Reshaping a minibinder against a Ciona fibronectin type-III domain

The binder covered a patch of loops, short helices and strand edges on a fibronectin type-III domain-containing protein from Ciona intestinalis. On this surface, exposed phenylalanines and other nonpolar side chains lay among serines, threonines and asparagines. All structures and binding outcomes described here came from computational prediction, and none was measured.

Target sequence: MSVVSSYSSSTNNPNIVCPMLINELPSVTDVRSNSIVFNVSDIMTSQPNHCVSSTSVYSFLYKQTNSNYIEQSTTLFSFTATLIGLNPNVNYEVKFTIHCFYADSSSQVMSLPVYITTKCK

Starting binder, 93 residues: DDEDDEEEKILIKVAKVGKKIKGKVDKEVEKIVKENPNISEKEFGKIIKKRIKKITEKEVKKLSSEKVRKIIRKAAQDQVFFAQKYFRYLKQQ

Backbone model:
Amino acid sequence: MSVVSSYSSSTNNPNIVCPMLINELPSVTDVRSNSIVFNVSDIMTSQPNHCVSSTSVYSFLYKQTNSNYIEQSTTLFSFTATLIGLNPNVNYEVKFTIHCFYADSSSQVMSLPVYITTKCK
Amino acid sequence: DDEDDEEEKILIKVAKVGKKIKGKVDKEVEKIVKENPNISEKEFGKIIKKRIKKITEKEVKKLSSEKVRKIIRKAAQDQVFFAQKYFRYLKQQ
């Protein structure tokens, strides 16, 4: 039996227990030594209207092997978003998340992971 | 490190100006819906495209870097999608 990693949300929002996984990946459009450029249009076009509102919070969750996830927020002004502050020649696991806030409730959506190795310097 | 610092400054500036443009576009969507409660999505799309271009040009002309202006102009085209989603959300309420 394979162990499937269950991803647990660690949010402070009392209405969120677990993120909803979606069957979409952020698309990698460029890989640099210290950053990765993504296009998230496939993810965004599949979301309900209230999750693409001005109150929604978007971020990348990323890590290298044997590390904890780090979260980097993005305003998502366009479909192109850049994950910065990376180390060169490192394999990262990256997910894109949407935290939807609506009235007094919230939900979280999380992409499938992509695995990208940054370029050497 | 200096190369990374310069690129990070560009990204920070794009994000800051982009956030301001998005805020103004969202307010414009709210205004259009309030003033035109029966507007169709097709007609809204035509109006908002013009408003996004106007807002974007007003913001980028304040900037000295042509590289930053070009990045923002290209990125702002995506605001049509976000504005249409926000329009649909507001109409559902």

The starting binder's third helix ran from the target's F77–F79 loop toward target N49 and H50, while its first helix touched target R32, T75, F77 and T82. A script chose the changes, and each candidate was compared with the parent sequence, meaning the best design up to that point.

The first candidate combined E8D and K22E in the first helix and was predicted to destabilize the complex greatly. Binder E8 and K22 had only grazed target I84 and T75, respectively. The shorter D8 rested against I84, and E22, with its charge reversed, lay against target S54. These contacts did not explain the loss, and the parent sequence was retained.

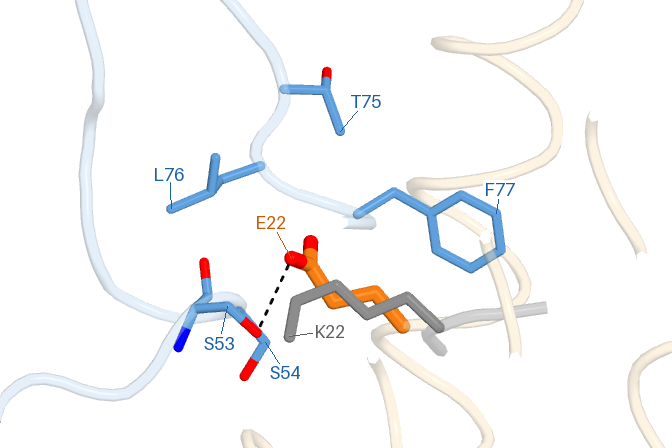
K22E is shown near target S54, T75 and F77, with the old side chain gray, the new one orange and target residues blue. The close-ups each come from a single predicted structure, whose polar contacts are dashed; the description keeps to bonds found in a majority of the models.

L11I together with F81I was predicted to be harmless, though no improvement. Binder I11 kept the leucine's contact with target T82 and added I84. In the third helix, F81 had spanned target M44, T45, V52 and F79, whereas the smaller I81 reached only F79. New hydrogen bonds from binder K22 and D26 to the backbone of target V52 and S54 may have compensated. Neither change was kept.

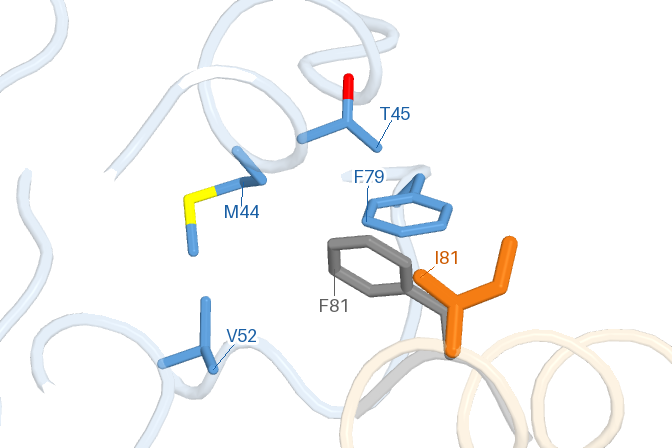
F81I is shown with target M44, T45, V52 and F79.

Y89A, in the third helix, left the predicted stability essentially unchanged. The binder's tyrosine had lain against target N49, H50 and Y102, and alanine still touched N49 and H50. The ring's reach to Y102 therefore seemed to add little. The parent sequence kept its tyrosine.

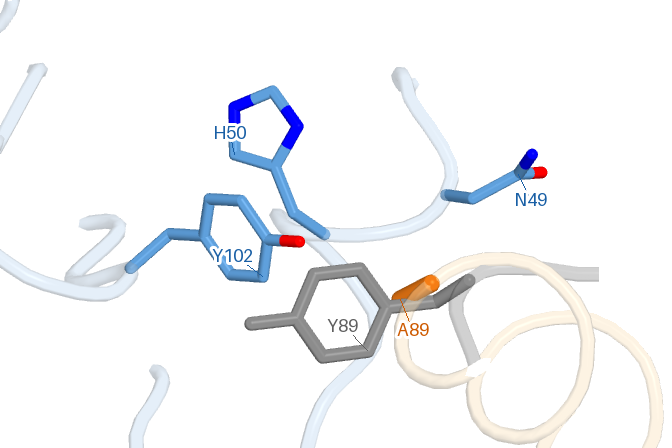
Y89A is shown with target N49, H50 and Y102.

The next candidate, D78Y, was predicted to be very harmful. Binder D78, also in the third helix, had nestled against target S78 and F79 and formed a hydrogen bond to the F79 backbone. With tyrosine, the binder could not be placed reliably on the target. A bulky ring probably could not fit where the short carboxylate had met the loop.

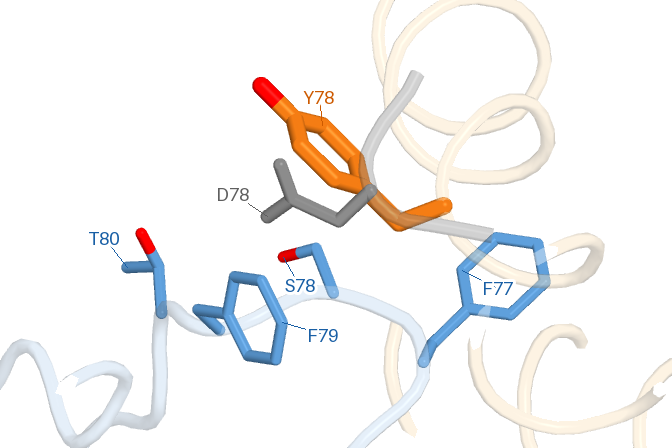
D78Y is shown beside target F77, S78, F79 and T80.

D78F was predicted to destabilize the complex severely, again with no trustworthy binding arrangement. Phenylalanine has no side-chain group to replace the hydrogen bond to target F79. Both rings had now fared badly, suggesting that this spot needed a compact polar group despite its aromatic neighbors. Binder D78 stayed.

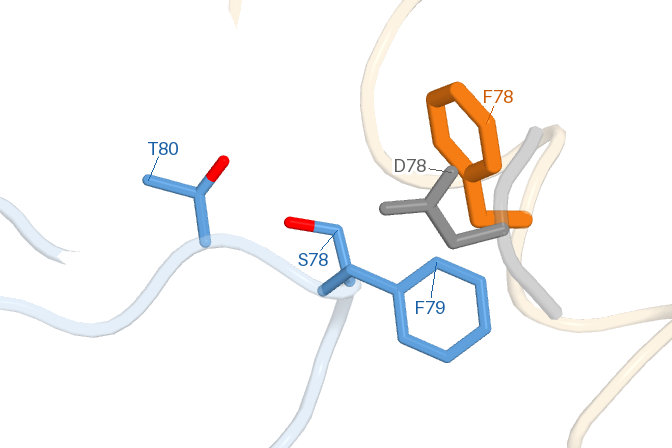
D78F is shown beside target S78, F79 and T80.

Pairing G18F with F82W was predicted to do great harm. Binder G18, in the first helix, had just brushed target F77, while F82, in the third, had sat among target V52, L76, S78 and F79. The candidate yielded no dependable model of the complex. Either enlargement might have crowded the loop, and both were discarded.

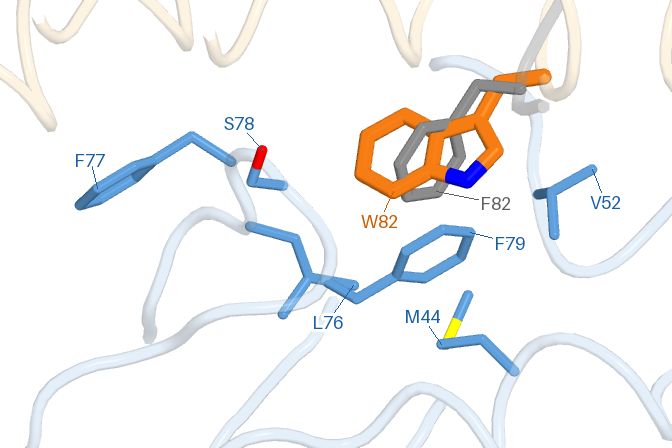
F82W is shown among target M44, V52, L76, F77, S78 and F79.

With A76G and D78E, the complex was predicted to be far less stable. Binder E78 preserved the aspartate's contacts, including the hydrogen bond to target F79. However, G76 lost the alanine's contact with target F77, as did binder I21 and I72, although V14 gained one. Glycine may have loosened the helix, or the longer glutamate may have shifted it. The pair was dropped.

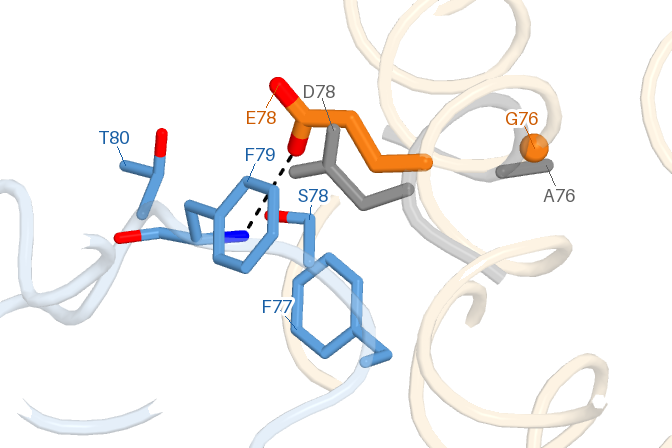
D78E and A76G are shown along target F77, S78, F79 and T80.

L63V, in a binder loop, was predicted to stabilize the complex. Neither leucine nor valine made a lasting contact with the target. Elsewhere, binder E8 gained a hydrogen bond to the backbone of target G85, and binder I12 settled against target I84. The effect was presumably indirect, perhaps a small adjustment of the first helix. This candidate became the parent sequence.

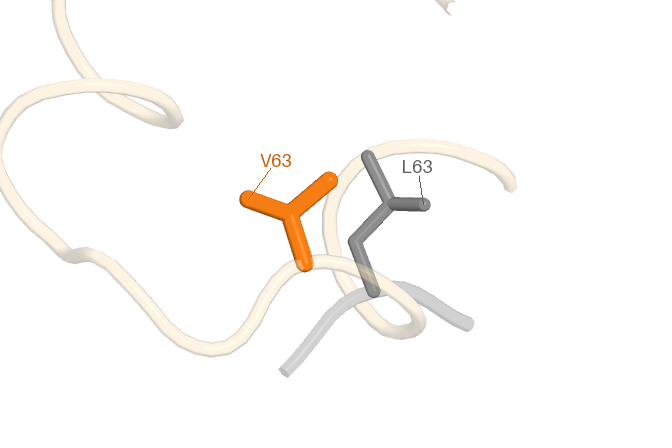
L63V is shown with no target residue near enough to be drawn.

F82W, now joined by Y86R, was predicted to be strongly harmful. Binder W82 kept target L76, S78 and F79 but exchanged V52 for M44. One helical turn along, Y86 had rested on target S53 and S54, which R86 only skimmed. An oversized indole or the weakened serine contacts could have been responsible, since tryptophan was never tried alone. Neither change went forward.

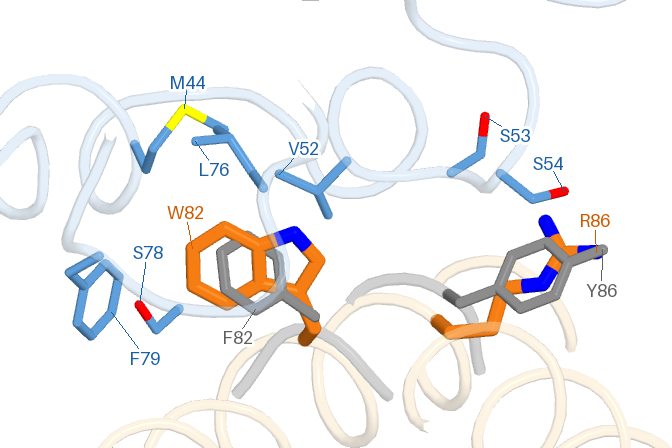
F82W and Y86R are shown with target M44, V52, S53, S54, L76 and F79.

A large destabilization was predicted for D4W with K85N. Binder D4, early in the first helix, had formed hydrogen bonds to target S33, whereas W4 found no steady partner. Binder K85 had bonded to target N49 and the Q47 backbone, but the shorter N85 merely touched V52. The recent contacts of binder E8 and I12 also disappeared. Losing polar contacts at both ends of the interface plausibly contributed, and the parent sequence stood.

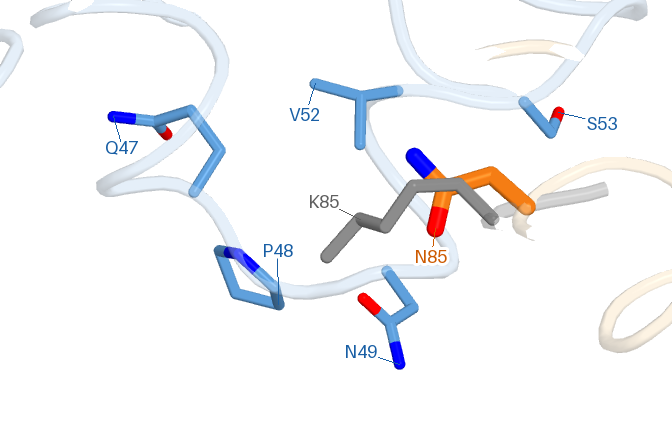
K85N is shown with target Q47, P48, N49 and V52.

The combination of A75F and D78F was predicted to be highly harmful. Binder A75 had fitted against target F77, next to the hydrogen bond made by D78, and with both rings present no reliable placement emerged. D78F had already been damaging alone, so this discarded candidate said little about position 75.

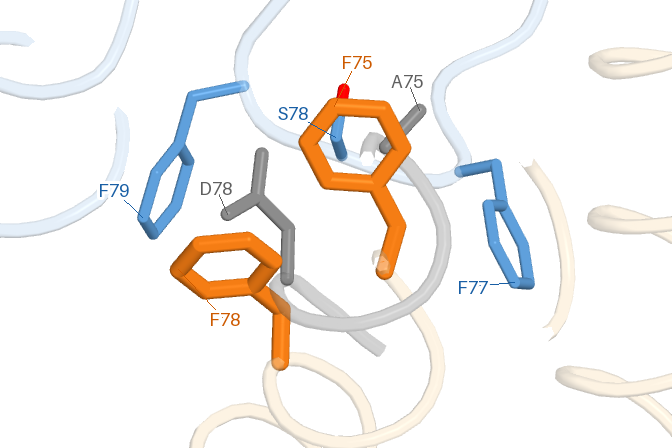
A75F and D78F are shown against target F77, S78 and F79.

D1S and A15Q together were predicted to be helpful. At the binder's N-terminus, D1 had grazed target K121, and S1 lightly touched both K121 and S33. In the first helix, A15 had no steady contact, whereas Q15 just reached target T74 and T82. A longer polar side chain might suit these threonines, but such faint contacts did not settle which change mattered. Both entered the parent sequence.

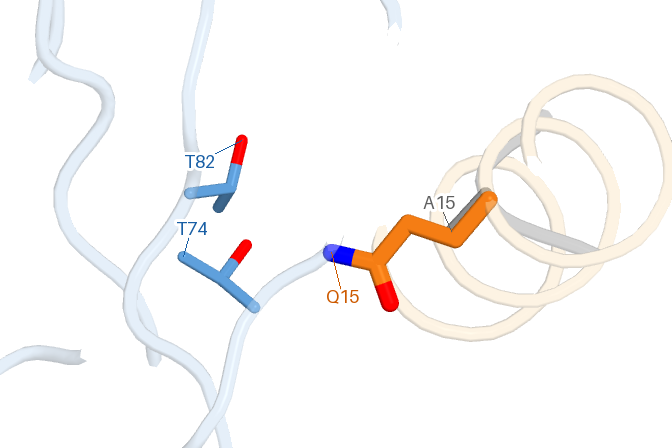
A15Q is shown near target T74 and T82.

For E7F with Y86Q, the prediction was a more stable complex. Binder E7 had formed a salt bridge with target R32. F7 gave that up but lay against both R32 and V37, and aromatic rings often pair well with arginine. Binder Q86 kept the tyrosine's contacts with target S53 and S54, including a hydrogen bond to S54, and added a bond to the S54 backbone. Binder L11 also reached V37, while V14 replaced I21 and A76 against target F77. Either change could have supplied the benefit, and both were carried forward.

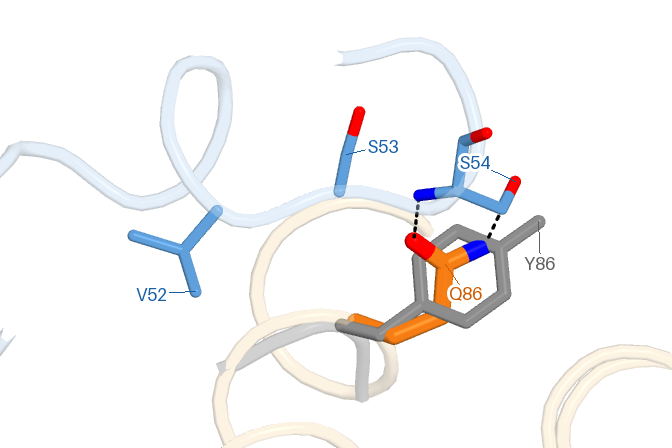
Y86Q is shown with target V52, S53 and S54.

I12W with G18L was predicted to be harmful. Binder W12 touched target I84, just as isoleucine had, and L18 only brushed target F77 and S78. Binder K19 gained a contact with F77, but V14 lost one, and the links from binder D4 to target N34 and binder D5 to target K121 vanished. The added bulk may have displaced the first helix, and the pair was set aside.

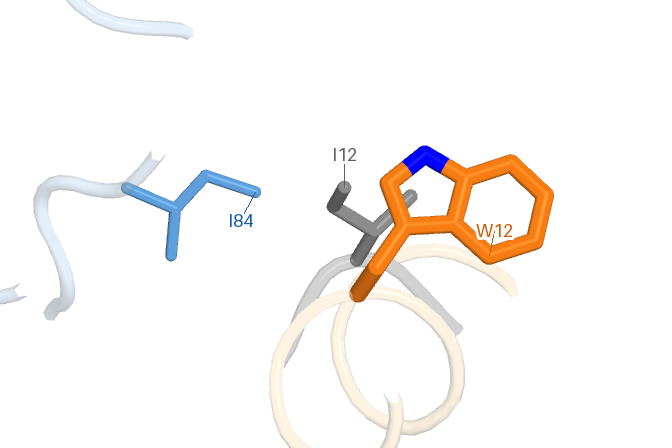
I12W is shown against target I84.

A75T and K85H were predicted to be harmless as a pair, bringing no clear gain. Binder T75 touched target S78 in place of F77, which binder I72 picked up. H85 lost the lysine's hydrogen bonds but still lay against target N49 and V52. Since the N85 candidate had lost N49, covering that residue may have mattered more than bonding to it, although D4W clouded the comparison. The parent sequence was unchanged.

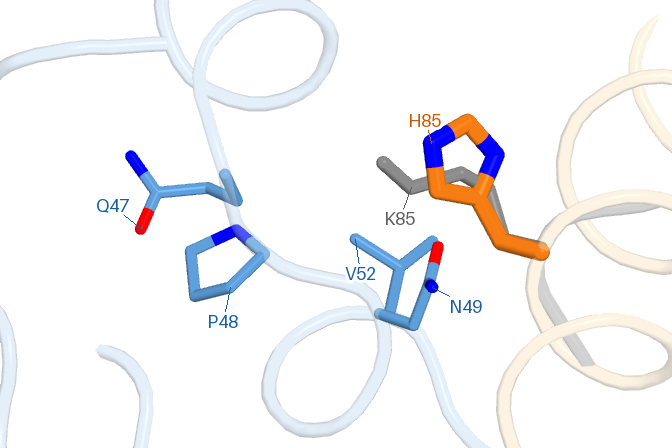
K85H is shown with target Q47, P48, N49 and V52.

L11V was predicted to have little effect on stability and was not adopted. The binder's leucine had spanned target V37, T82 and I84, and the shorter valine gave up V37. Binder Q15 also lost a hydrogen bond it had acquired to target T74, and binder D5 lost its salt bridge to target K121, apparently at little cost.

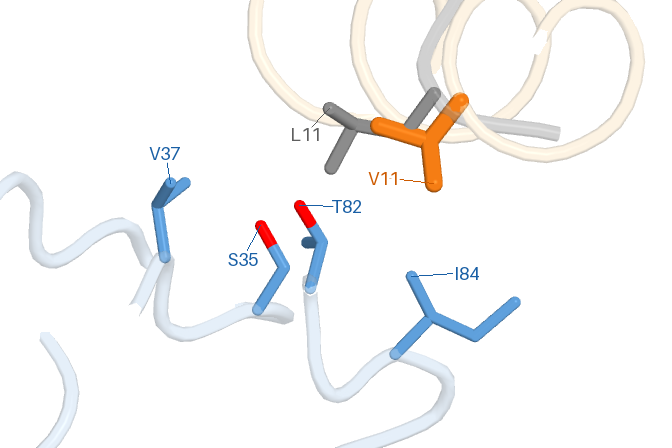
L11V is shown with target S35, V37, T82 and I84.

L11S, too, was predicted to be harmless, and it was not kept either. The small, polar serine touched only target T82, and the salt bridge from binder D5 was again absent. Together with the isoleucine and valine candidates, this suggested that binder position 11 contributed little despite its nonpolar contacts.

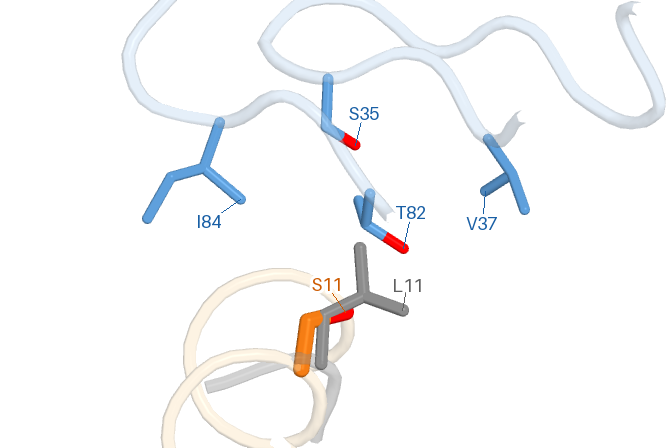
L11S is shown with target S35, V37, T82 and I84.

The best design overall was the parent sequence carrying D1S, E7F, A15Q, L63V and Y86Q. It was predicted to form a far more stable complex than the starting binder, with a confidently modelled interface.

Final binder: SDEDDEFEKILIKVQKVGKKIKGKVDKEVEKIVKENPNISEKEFGKIIKKRIKKITEKEVKKVSSEKVRKIIRKAAQDQVFFAQKQFRYLKQQ

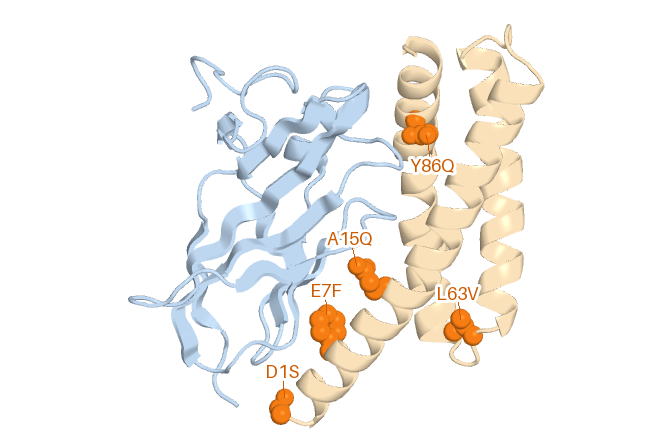
The whole final complex is shown with the target pale blue, the binder pale orange and the side chains that differ from the start as orange spheres.

Overall, the predictions favored a third helix fitted closely to the target's F77–F79 loop. The clearest requirement was at binder position 78, where aspartate bonded to the target F79 backbone and aromatic rings were predicted to be very harmful. On less direct evidence, the predictions favored keeping alanine at binder position 76, phenylalanine at 82 and a side chain at 85 able to cover target N49.

Around that core, the favored design placed glutamine at binder position 86 against target S53 and S54, an aromatic ring at 7 against target R32 and V37, glutamine at 15 near target T74, and aspartate at 4 beside target S33. Each was tested only in a pair, as was the tolerated isoleucine at 81, while valine at 63 helped alone without touching the target. Binder positions 11 and 89 accepted smaller residues. Beyond rings at 78, the predictions argued against the pairs that enlarged binder positions 12, 18 or 82, and against the pair that combined E8D with a charge reversal at 22.